# Editing a minibinder against a DnaB-like dsDNA helicase

Target, a DnaB-like dsDNA helicase or possibly one domain of it: MRNVQMEMNVAKQRRKLTQLCAEAPPGHQGYIEHLIRLFDRECEAGRPTPAKEFIPMYHEEFGL

Starting minibinder, 92 residues: RRRRFFRFLADFDERFVEILERYAETGDAEGVSESLSRRELFKLLFLYHKFKFRFERMKASGASSEEERELLRRMEEDYRIFEDLIDEIFEQ

Modelled complex:
Amino acid sequence: MRNVQMEMNVAKQRRKLTQLCAEAPPGHQGYIEHLIRLFDRECEAGRPTPAKEFIPMYHEEFGL
Amino acid sequence: RRRRFFRFLADFDERFVEILERYAETGDAEGVSESLSRRELFKLLFLYHKFKFRFERMKASGASSEEERELLRRMEEDYRIFEDLIDEIFEQ
């Protein structure tokens, strides 16, 4: 079922972001927590953005 | 164009400066949020945290001149406005 596969993909993507937050240097947690809120908000709107779009943008903006 | 916010934003994209100025004048975070695409919300969030990091580093370094203290005071003012916008956009 497409909805079940999407829900599994969303959970995988959210876990990547949560892990990113847990591993981030001090001071980055606030940004990553806002990324997770944005991800959740987009998922509720039916537009889940994959973590592979968020994580490279985070690395680029913070010089990682 | 006259800018309210200083050039402490890591990215001087006029779009986001105008967004912040509109919020500062109107207090309408919902209107601002609804006018932004998903990628624009991403970028706004990036700009906020880059500004926050820069402000916090300058504050920790301390101001050694009156010019630097004034600059830090202006940055703090801009930071509060920016923080208020972000808090309201992501307030649930």
């Amino acid at each position: 079922m497409r909805n079940v596969q999407m829900e599994m993909n969303v959970a995988k993507q959210r876990r990547k972001l949560t892990q990113l937050c847990a591993e981030a240097p001090p001071g980055h947690q606030g940004y990553i927590e806002h990324l997770i809120r944005l991800f959740d908000r987009e998922c509720e709107a039916g537009r889940p953005t994959p973590a592979k779009e968020f994580i490279p943008m985070y690395h680029e903006e913070f010089g990682l | 164009r006259r800018r309210r916010f200083f050039r402490f934003l890591a990215d001087f994209d006029e779009r986001f400066v105008e967004i912040l100025e509109r919020y500062a004048e109107t207090g309408d975070a919902e209107g601002v949020s609804e006018s932004l695409s998903r990628r624009e919300l991403f970028k706004l969030l990036f700009l906020y945290h880059k500004f926050k990091f820069r402000f916090e580093r300058m504050k920790a370094s301390g101001a050694s001149s009156e010019e630097e203290r004034e600059l830090l005071r202006r940055m703090e003012e801009d930071y509060r406005i920016f923080e208020d916008l972000i808090d309201e956009i992501f307030e649930q």

The site on the target was mostly helical. It offered hydrophobic and aromatic side chains (Y31, L35, L38, F54, M57, F62), together with G30, H34, the basic R37 and R41, the acidic E42, E53 and E61, and a loop residue, T49.

Nothing was measured here: the structures and outcomes were all computed predictions. Each variant was made from the best design so far, called the reference, and compared with it. The starting design had no reliably predicted pose, so its residues could not be assigned contacts.

## R38H + I86M

The binder's R38, in helix 4, became histidine, and I86, in helix 5, became methionine. The prediction was that the target would find this variant a looser partner. Its pose was also uncertain, leaving no structural explanation, and the edits were dropped.

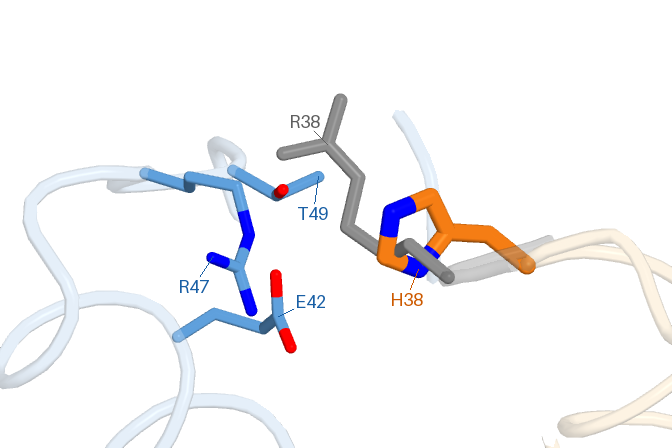
R38H with target E42, R47 and T49, showing the old side chain in gray, the new one in orange and the target's residues in blue. Each close-up shows one of several predicted models, with close polar atoms joined by dashes; the text counts only contacts that most of the models share.

## H49G + F53L

These edits removed two rings from the binder's helix 4. The variant likely ranked below the reference as a binder and was set aside. Glycine can destabilize a helix, but neither edit could be singled out.

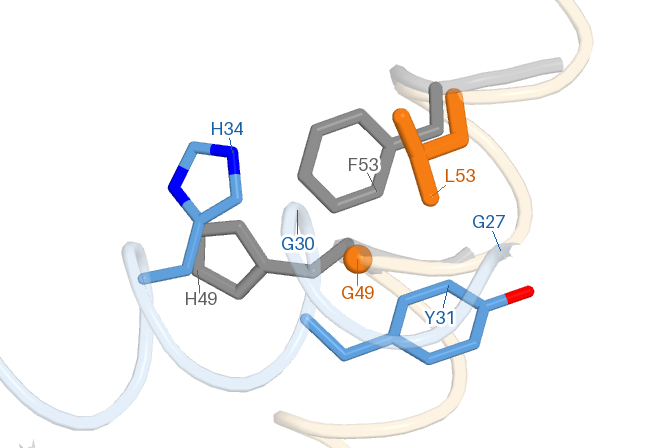
H49G + F53L with target G27, G30, Y31 and H34, the old binder overlaid on the new pose.

## R38Y + H49G

Here the same glycine came with a tyrosine in place of binder R38. The mutant was expected to bind about as well as the reference, which stayed. H49G therefore did not always bring a net loss, though no dependable pose showed why.

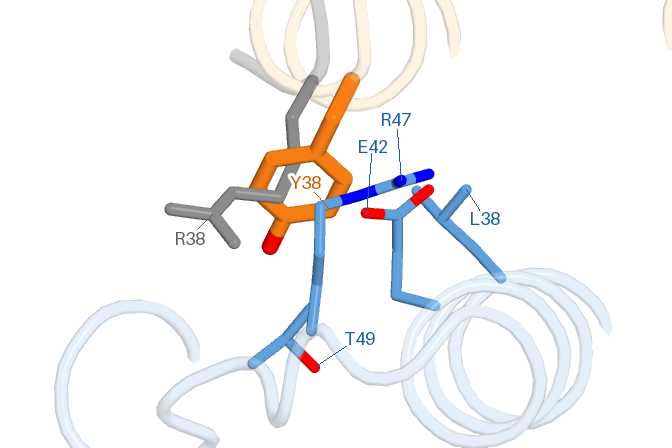
R38Y with target L38, E42, R47 and T49.

## F53Y

This edit added a hydroxyl to the ring of binder F53. Set against the reference, the variant was modelled as an equivalent binder. The pose remained unresolved, and the edit was not kept.

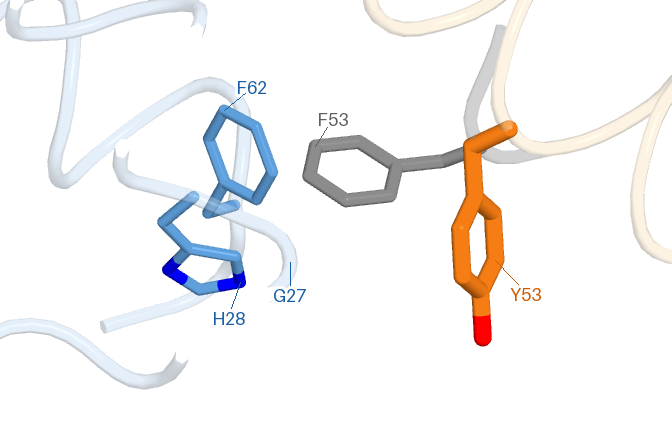
F53Y with target G27, H28 and F62.

## K43Q

Binder K43, in helix 4, traded its positive charge for a neutral amide. The predicted hold on the target was neither firmer nor looser, and the reference stood. Without a settled interface, this said little about the lysine's value.

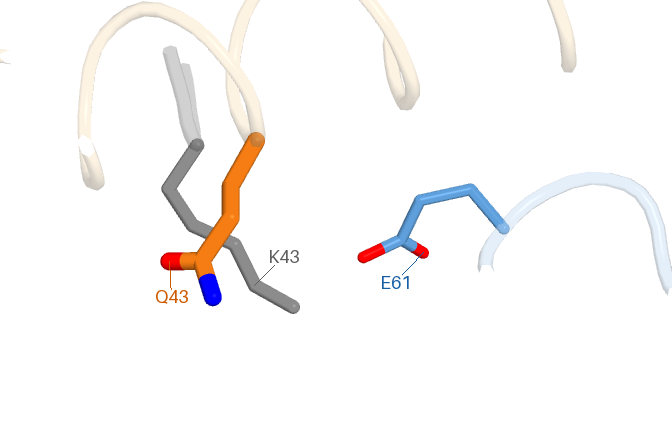
K43Q with target E61.

## H49N + F53Q

Polar amides replaced the rings at binder positions 49 and 53. The target was predicted to find this a looser partner, and it was discarded. Both variants that removed the two rings together had lost ground, for reasons the uncertain poses could not reveal.

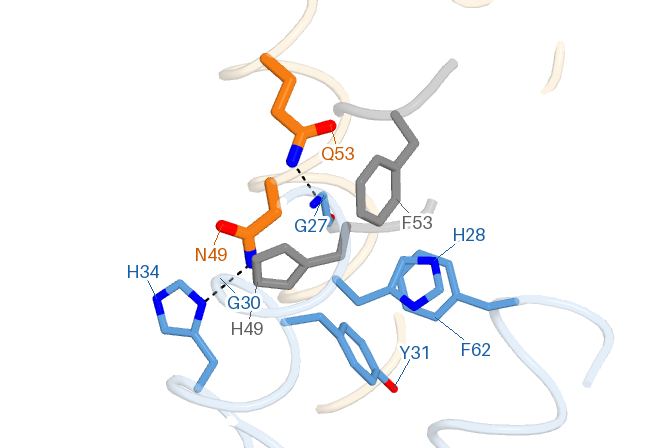
H49N + F53Q with target G27, H28, G30, Y31, H34 and F62.

## S33Q + F46R

Binder S33, in helix 3, grew to glutamine, and F46, in helix 4, became arginine. In predicted binding the variant ranked alongside the reference. It still had no clear placement on the target, and neither edit was retained.

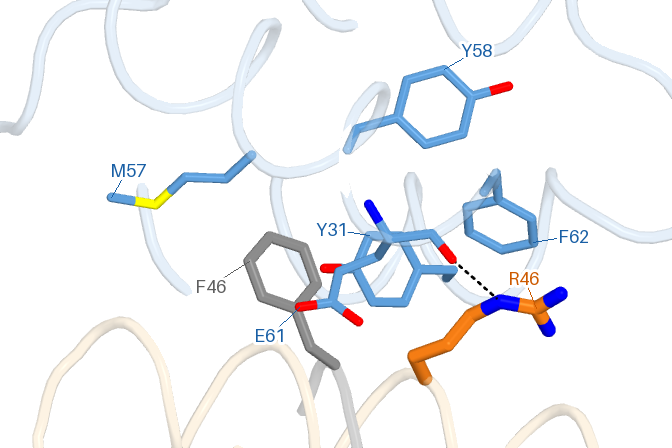
F46R with target Y31, M57, Y58, E61 and F62.

## R3S + F42V

The binder's loop residue R3 became serine, and F42, in helix 4, shrank to valine. The mutant was expected to bind more avidly than the reference, and it became the new one.

A credible pose now emerged, with V42 against target L35, F54 and M57, while S3 made no consistent contact. Phenylalanine may have been too bulky to let helix 4 settle on this hydrophobic patch, although the two edits were not separated.

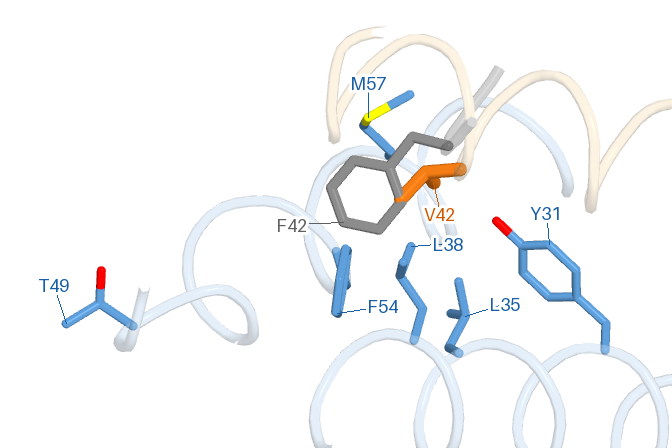
F42V with target Y31, L35, L38, T49, F54 and M57.

## L41Q

Binder L41, in helix 4, only grazed target L38 and was changed to glutamine. Against the reference, the variant was computed to be a weaker binder, so leucine stayed. The pose became uncertain again. Even a marginal contact may need to be nonpolar beside a target leucine, or L41 may have supported the binder's own fold.

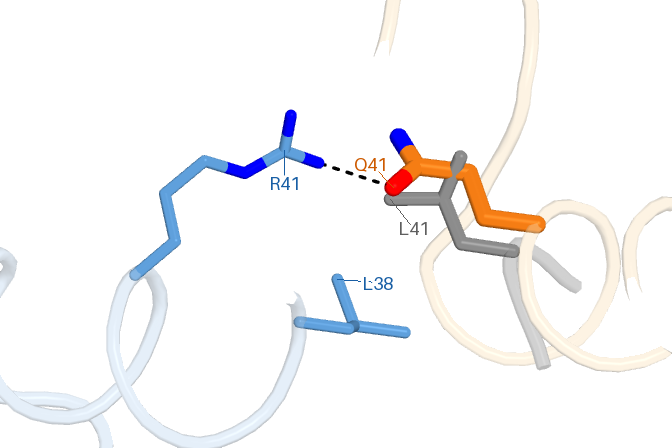
L41Q with target L38 and R41.

## K43L + Y48R

In helix 4, leucine replaced K43, which lay against target E61 in a salt bridge, and arginine replaced Y48, which brushed target H34. The modelled hold was far looser than the reference's, and the pair was rejected.

No reliable pose survived. Losing the salt bridge and bringing a positive charge toward target H34 were both plausible causes. K43Q had been neutral, but in a design with no defined interface to lose.

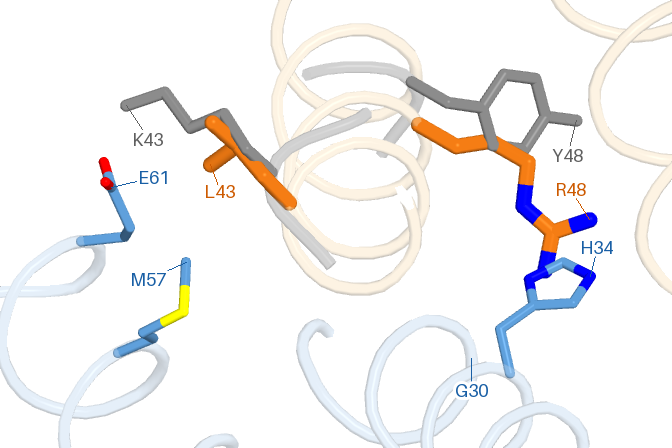
K43L + Y48R overlaid on the earlier pose, with target G30, H34, M57 and E61.

## F53R + F90H

Binder F53, in glancing contact with target G27, became arginine, and F90, which rested on target L38 from helix 5, became histidine. The target was expected to find this a far looser partner, and the reference was unchanged. The variant could not be placed with confidence. Poorer hydrophobic cover for target L38 was a reasonable explanation, though F53R may have contributed.

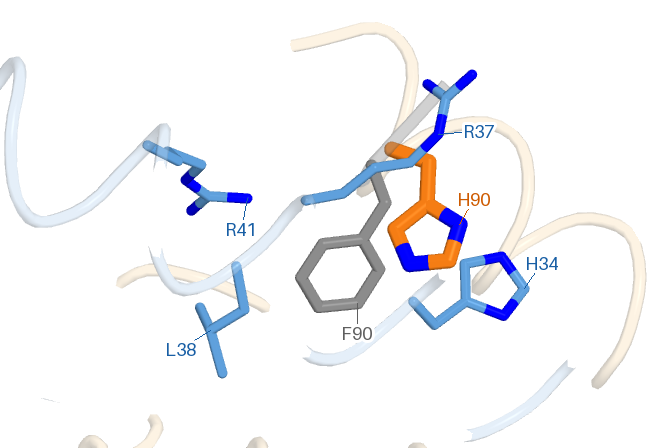
F90H overlaid on the earlier pose, with target H34, R37, L38 and R41.

## V42A + E67A

Alanine replaced both binder V42, which contacted target L35, F54 and M57, and E67, a helix 5 residue with no stable target contact. The variant likely ranked above the reference as a binder, and both edits were carried forward.

A42 packed only against target M57, and A67 stayed off the interface. Binder E91 also lost a hydrogen bond to target H34 and its packing on target R37, so the contacts did not explain the gain. A smaller residue at 42 may have eased the fit, but E67A could have acted through the fold or the net charge.

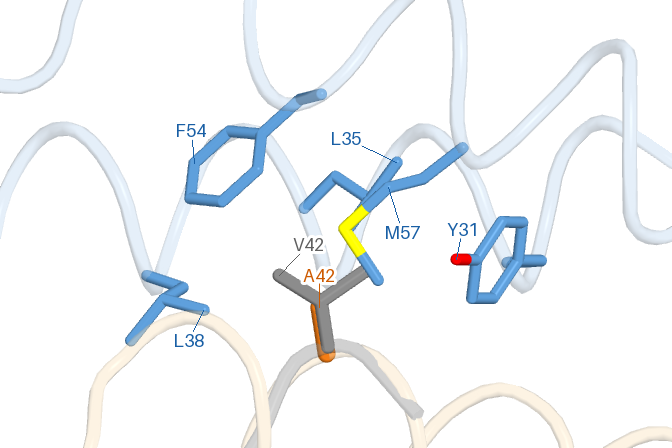
V42A with target Y31, L35, L38, F54 and M57.

## F46K + F90R

Two binder phenylalanines became cations: F46, which lay on target Y31, E61 and F62, and F90, which now lay on target R37, L38 and R41. The mutant was predicted to bind far less avidly than the reference and was not kept.

Its pose was undefined. Arginine at 90 would probably be repelled by the two target arginines, while lysine at 46 might pay for burying its charge near aromatic rings.

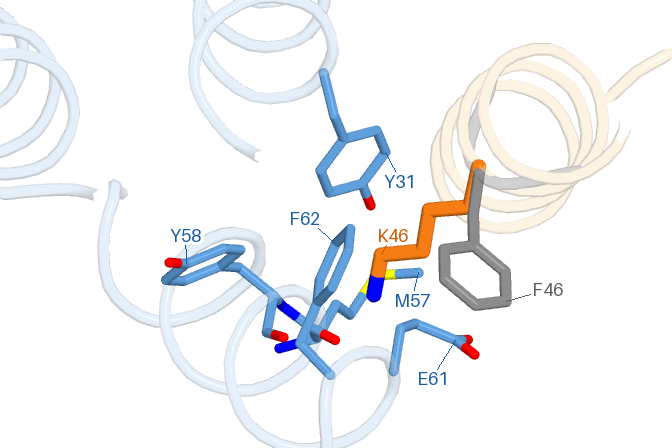
F46K overlaid on the earlier pose, with target Y31, M57, Y58, E61 and F62.

## R38K + L41P

Lysine replaced binder R38, which touched target E42 and T49, hydrogen-bonded to that threonine and formed a salt bridge with target E53. Proline replaced binder L41, which sat against target L38. Compared with the reference, this was a far weaker binder in the model, and it was dropped.

No trustworthy pose remained. Proline was the likelier cause, since it lacks the backbone NH needed within a helix, but lysine might also have failed to reproduce the arginine's bonds.

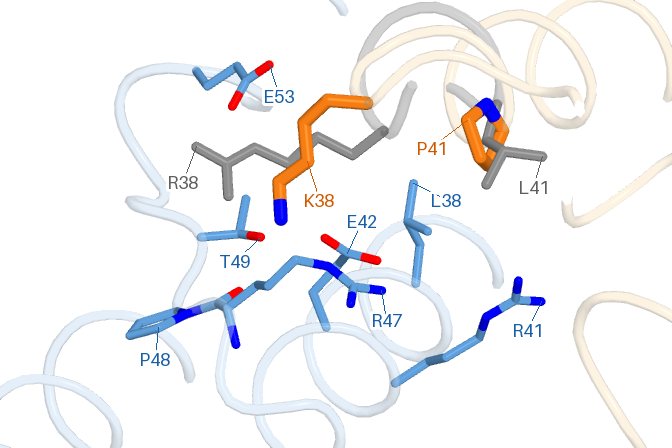
R38K + L41P overlaid on the earlier pose, with target residues including L38, E42, T49 and E53.

## F12M + R39Q + F46A + I86F

Of these binder residues, F12 lay in a loop without lasting target contact, and R39 paired with target E53 and leaned on target M57. F46 covered target Y31, E61 and F62, and I86 met target H34. The variant's computed hold was far looser, so the reference stood.

The pose was lost. A broken salt bridge, a missing ring and crowding near target H34 were all candidates, and this variant alone could not distinguish them.

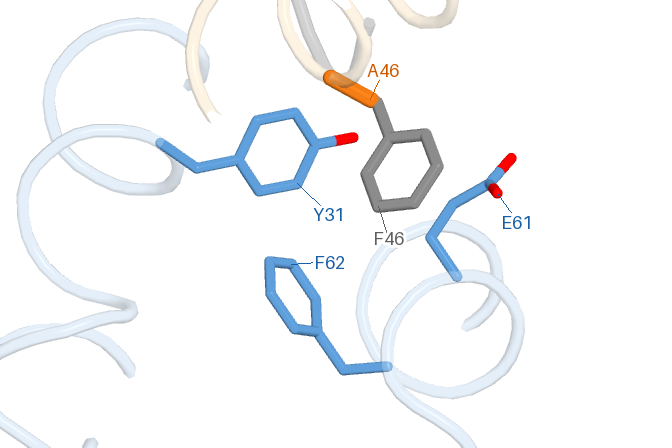
F46A overlaid on the earlier pose, with target Y31, E61 and F62.

## F46A

Made singly, this edit removed the binder ring that lay on target Y31, E61 and F62. The target was predicted to find the variant a tighter partner, and it became the reference.

A46 still touched target Y31 and E61. Binder K50 gained a salt bridge with target E61 and a hydrogen bond to its backbone, and binder R38 reached target L38. Removing the ring probably gave the lysine room to approach. The preceding loss thus seemed to arise from the other three edits, alone or in combination with this one.

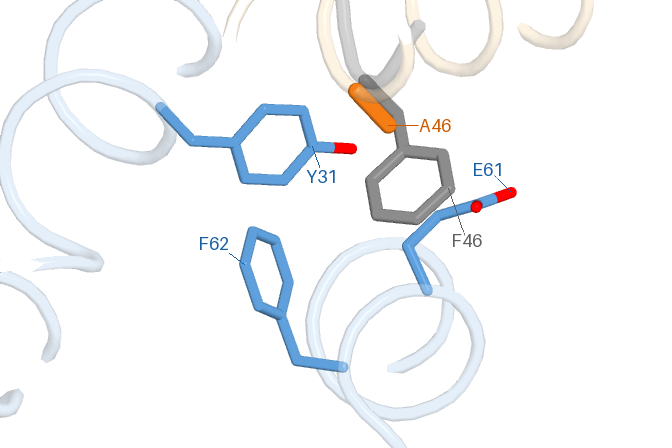
F46A with target Y31, E61 and F62.

## R38T + I86V + D87E + F90L

Binder R38 contacted target L38, E42, T49 and F54, with a hydrogen bond to the threonine and a salt bridge to target E53. In helix 5, I86 touched target H34, D87 had no steady partner, and F90 lay on target R37, L38 and R41. With all four replaced, the binder likely ranked above the reference, and the set was adopted.

T38 gave up target T49 and E53 but kept the other packing and hydrogen-bonded to target E42. V86 only skimmed target H34, the longer E87 reached a salt bridge with target R37, and L90 nestled against target H34, R37 and L38. Binder A42 also gained packing on target F54 and M57, as did L45 on target L38. Trimming three side chains may have let the helices sit closer, but no single edit could be credited.

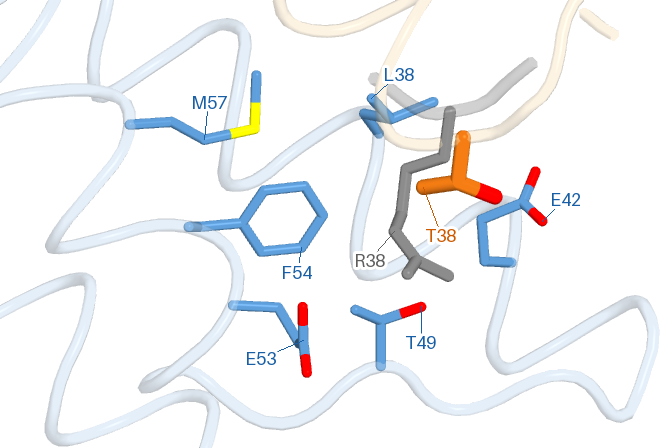
R38T with target L38, E42, T49, E53, F54 and M57.

## R39E + A42V + E87G + L90F

Binder R39 rested on target M57, while A42 packed against target F54 and M57 and made a backbone hydrogen bond to target Y31. E87 paired with target R37, and L90 touched target H34, R37 and L38. The mutant was expected to bind less avidly than the reference and was discarded.

E39 and V42 kept their predecessors' contacts, with V42 adding target L35. However, G87 lost the salt bridge and F90 missed target H34. Binder T38 and L45 came off target L38, and K50 no longer packed on target E61. Added bulk may have propped the interface open, though the lost ion pair or a new negative charge near target E53 could also have mattered.

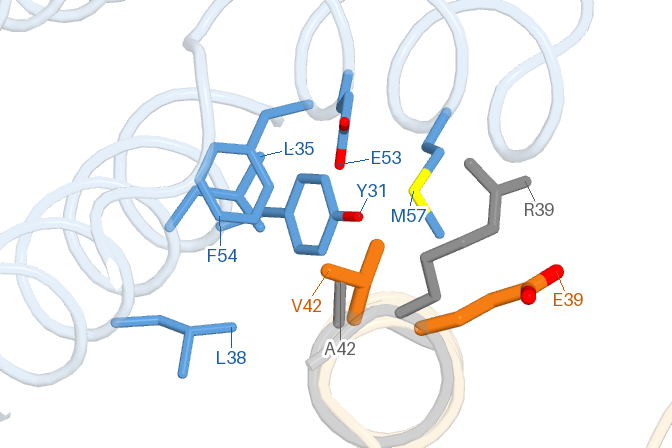
A42V + R39E with target Y31, L35, L38, E53, F54 and M57.

## A10R + D11G

Binder A10, in helix 1, and the loop residue D11 had no persistent contact with the target. After their change to arginine and glycine, the predicted hold was neither firmer nor looser, and the reference was retained. Neither new residue engaged the target, which probably explained the indifference.

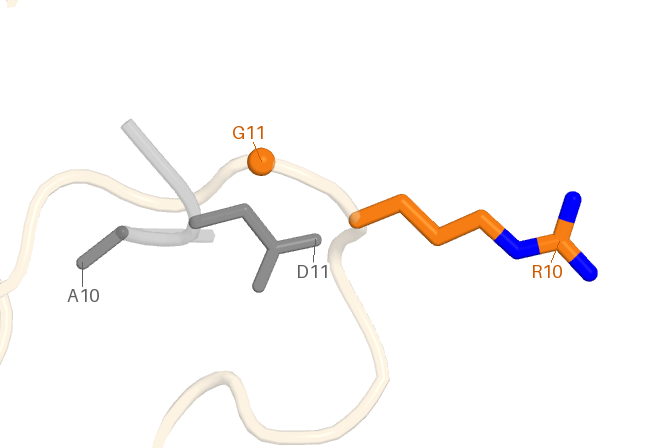
A10R + D11G, the old binder overlaid on the new pose, with no target residue near enough to draw.

## The resulting design and the target's preferences

The best design was the R38T + I86V + D87E + F90L variant, which also carried R3S, F42A (by way of valine), F46A and E67A. Its predicted binding ranked far above that of the start, and its interface was modelled with confidence.

Its sequence: RRSRFFRFLADFDERFVEILERYAETGDAEGVSESLSTRELAKLLALYHKFKFRFERMKASGASSEAERELLRRMEEDYRIFEDLVEEILEQ

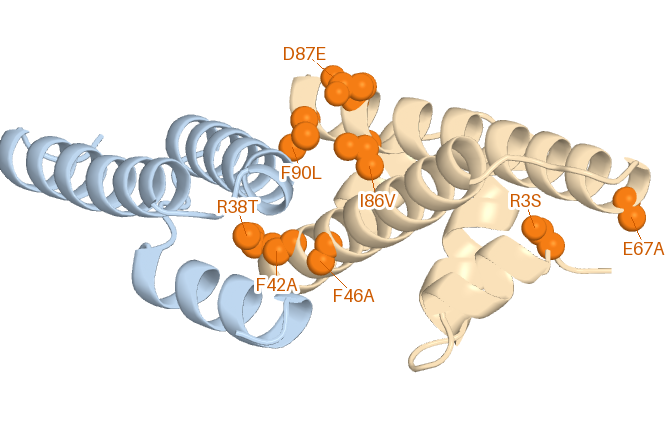
The whole final complex, with the target pale blue, the binder pale orange and side chains that differ from the start as orange spheres.

The predictions favored an interface carried by binder helix 4, with small side chains at key positions: alanine at 42 against target F54 and M57, alanine at 46 against target Y31 and E61, and threonine at 38 bonding to target E42. Only the gain at 46 was isolated by a single edit. Around these, binder leucines 41, 45 and 90 covered target L38, while Y48 and H49 met target H34, with H49 also bonding to the backbone of target G30.

At the edges, the favored design had complementary polar groups: lysines at 43 and 50 for target E61, glutamate at 87 for target R37, and hydrogen bonds from S33, Q92 and the I89 backbone to target R41.

The predictions argued against glutamine or proline at binder position 41, phenylalanine at 42 or 46, histidine or arginine at 90, and losing the salt bridges at 43 and 87. Apart from glutamine at 41 and phenylalanine at 46, those cautions rested on combined edits. Overall, the models favored a closely seated helix with small central side chains, flanked by leucines and matching charges.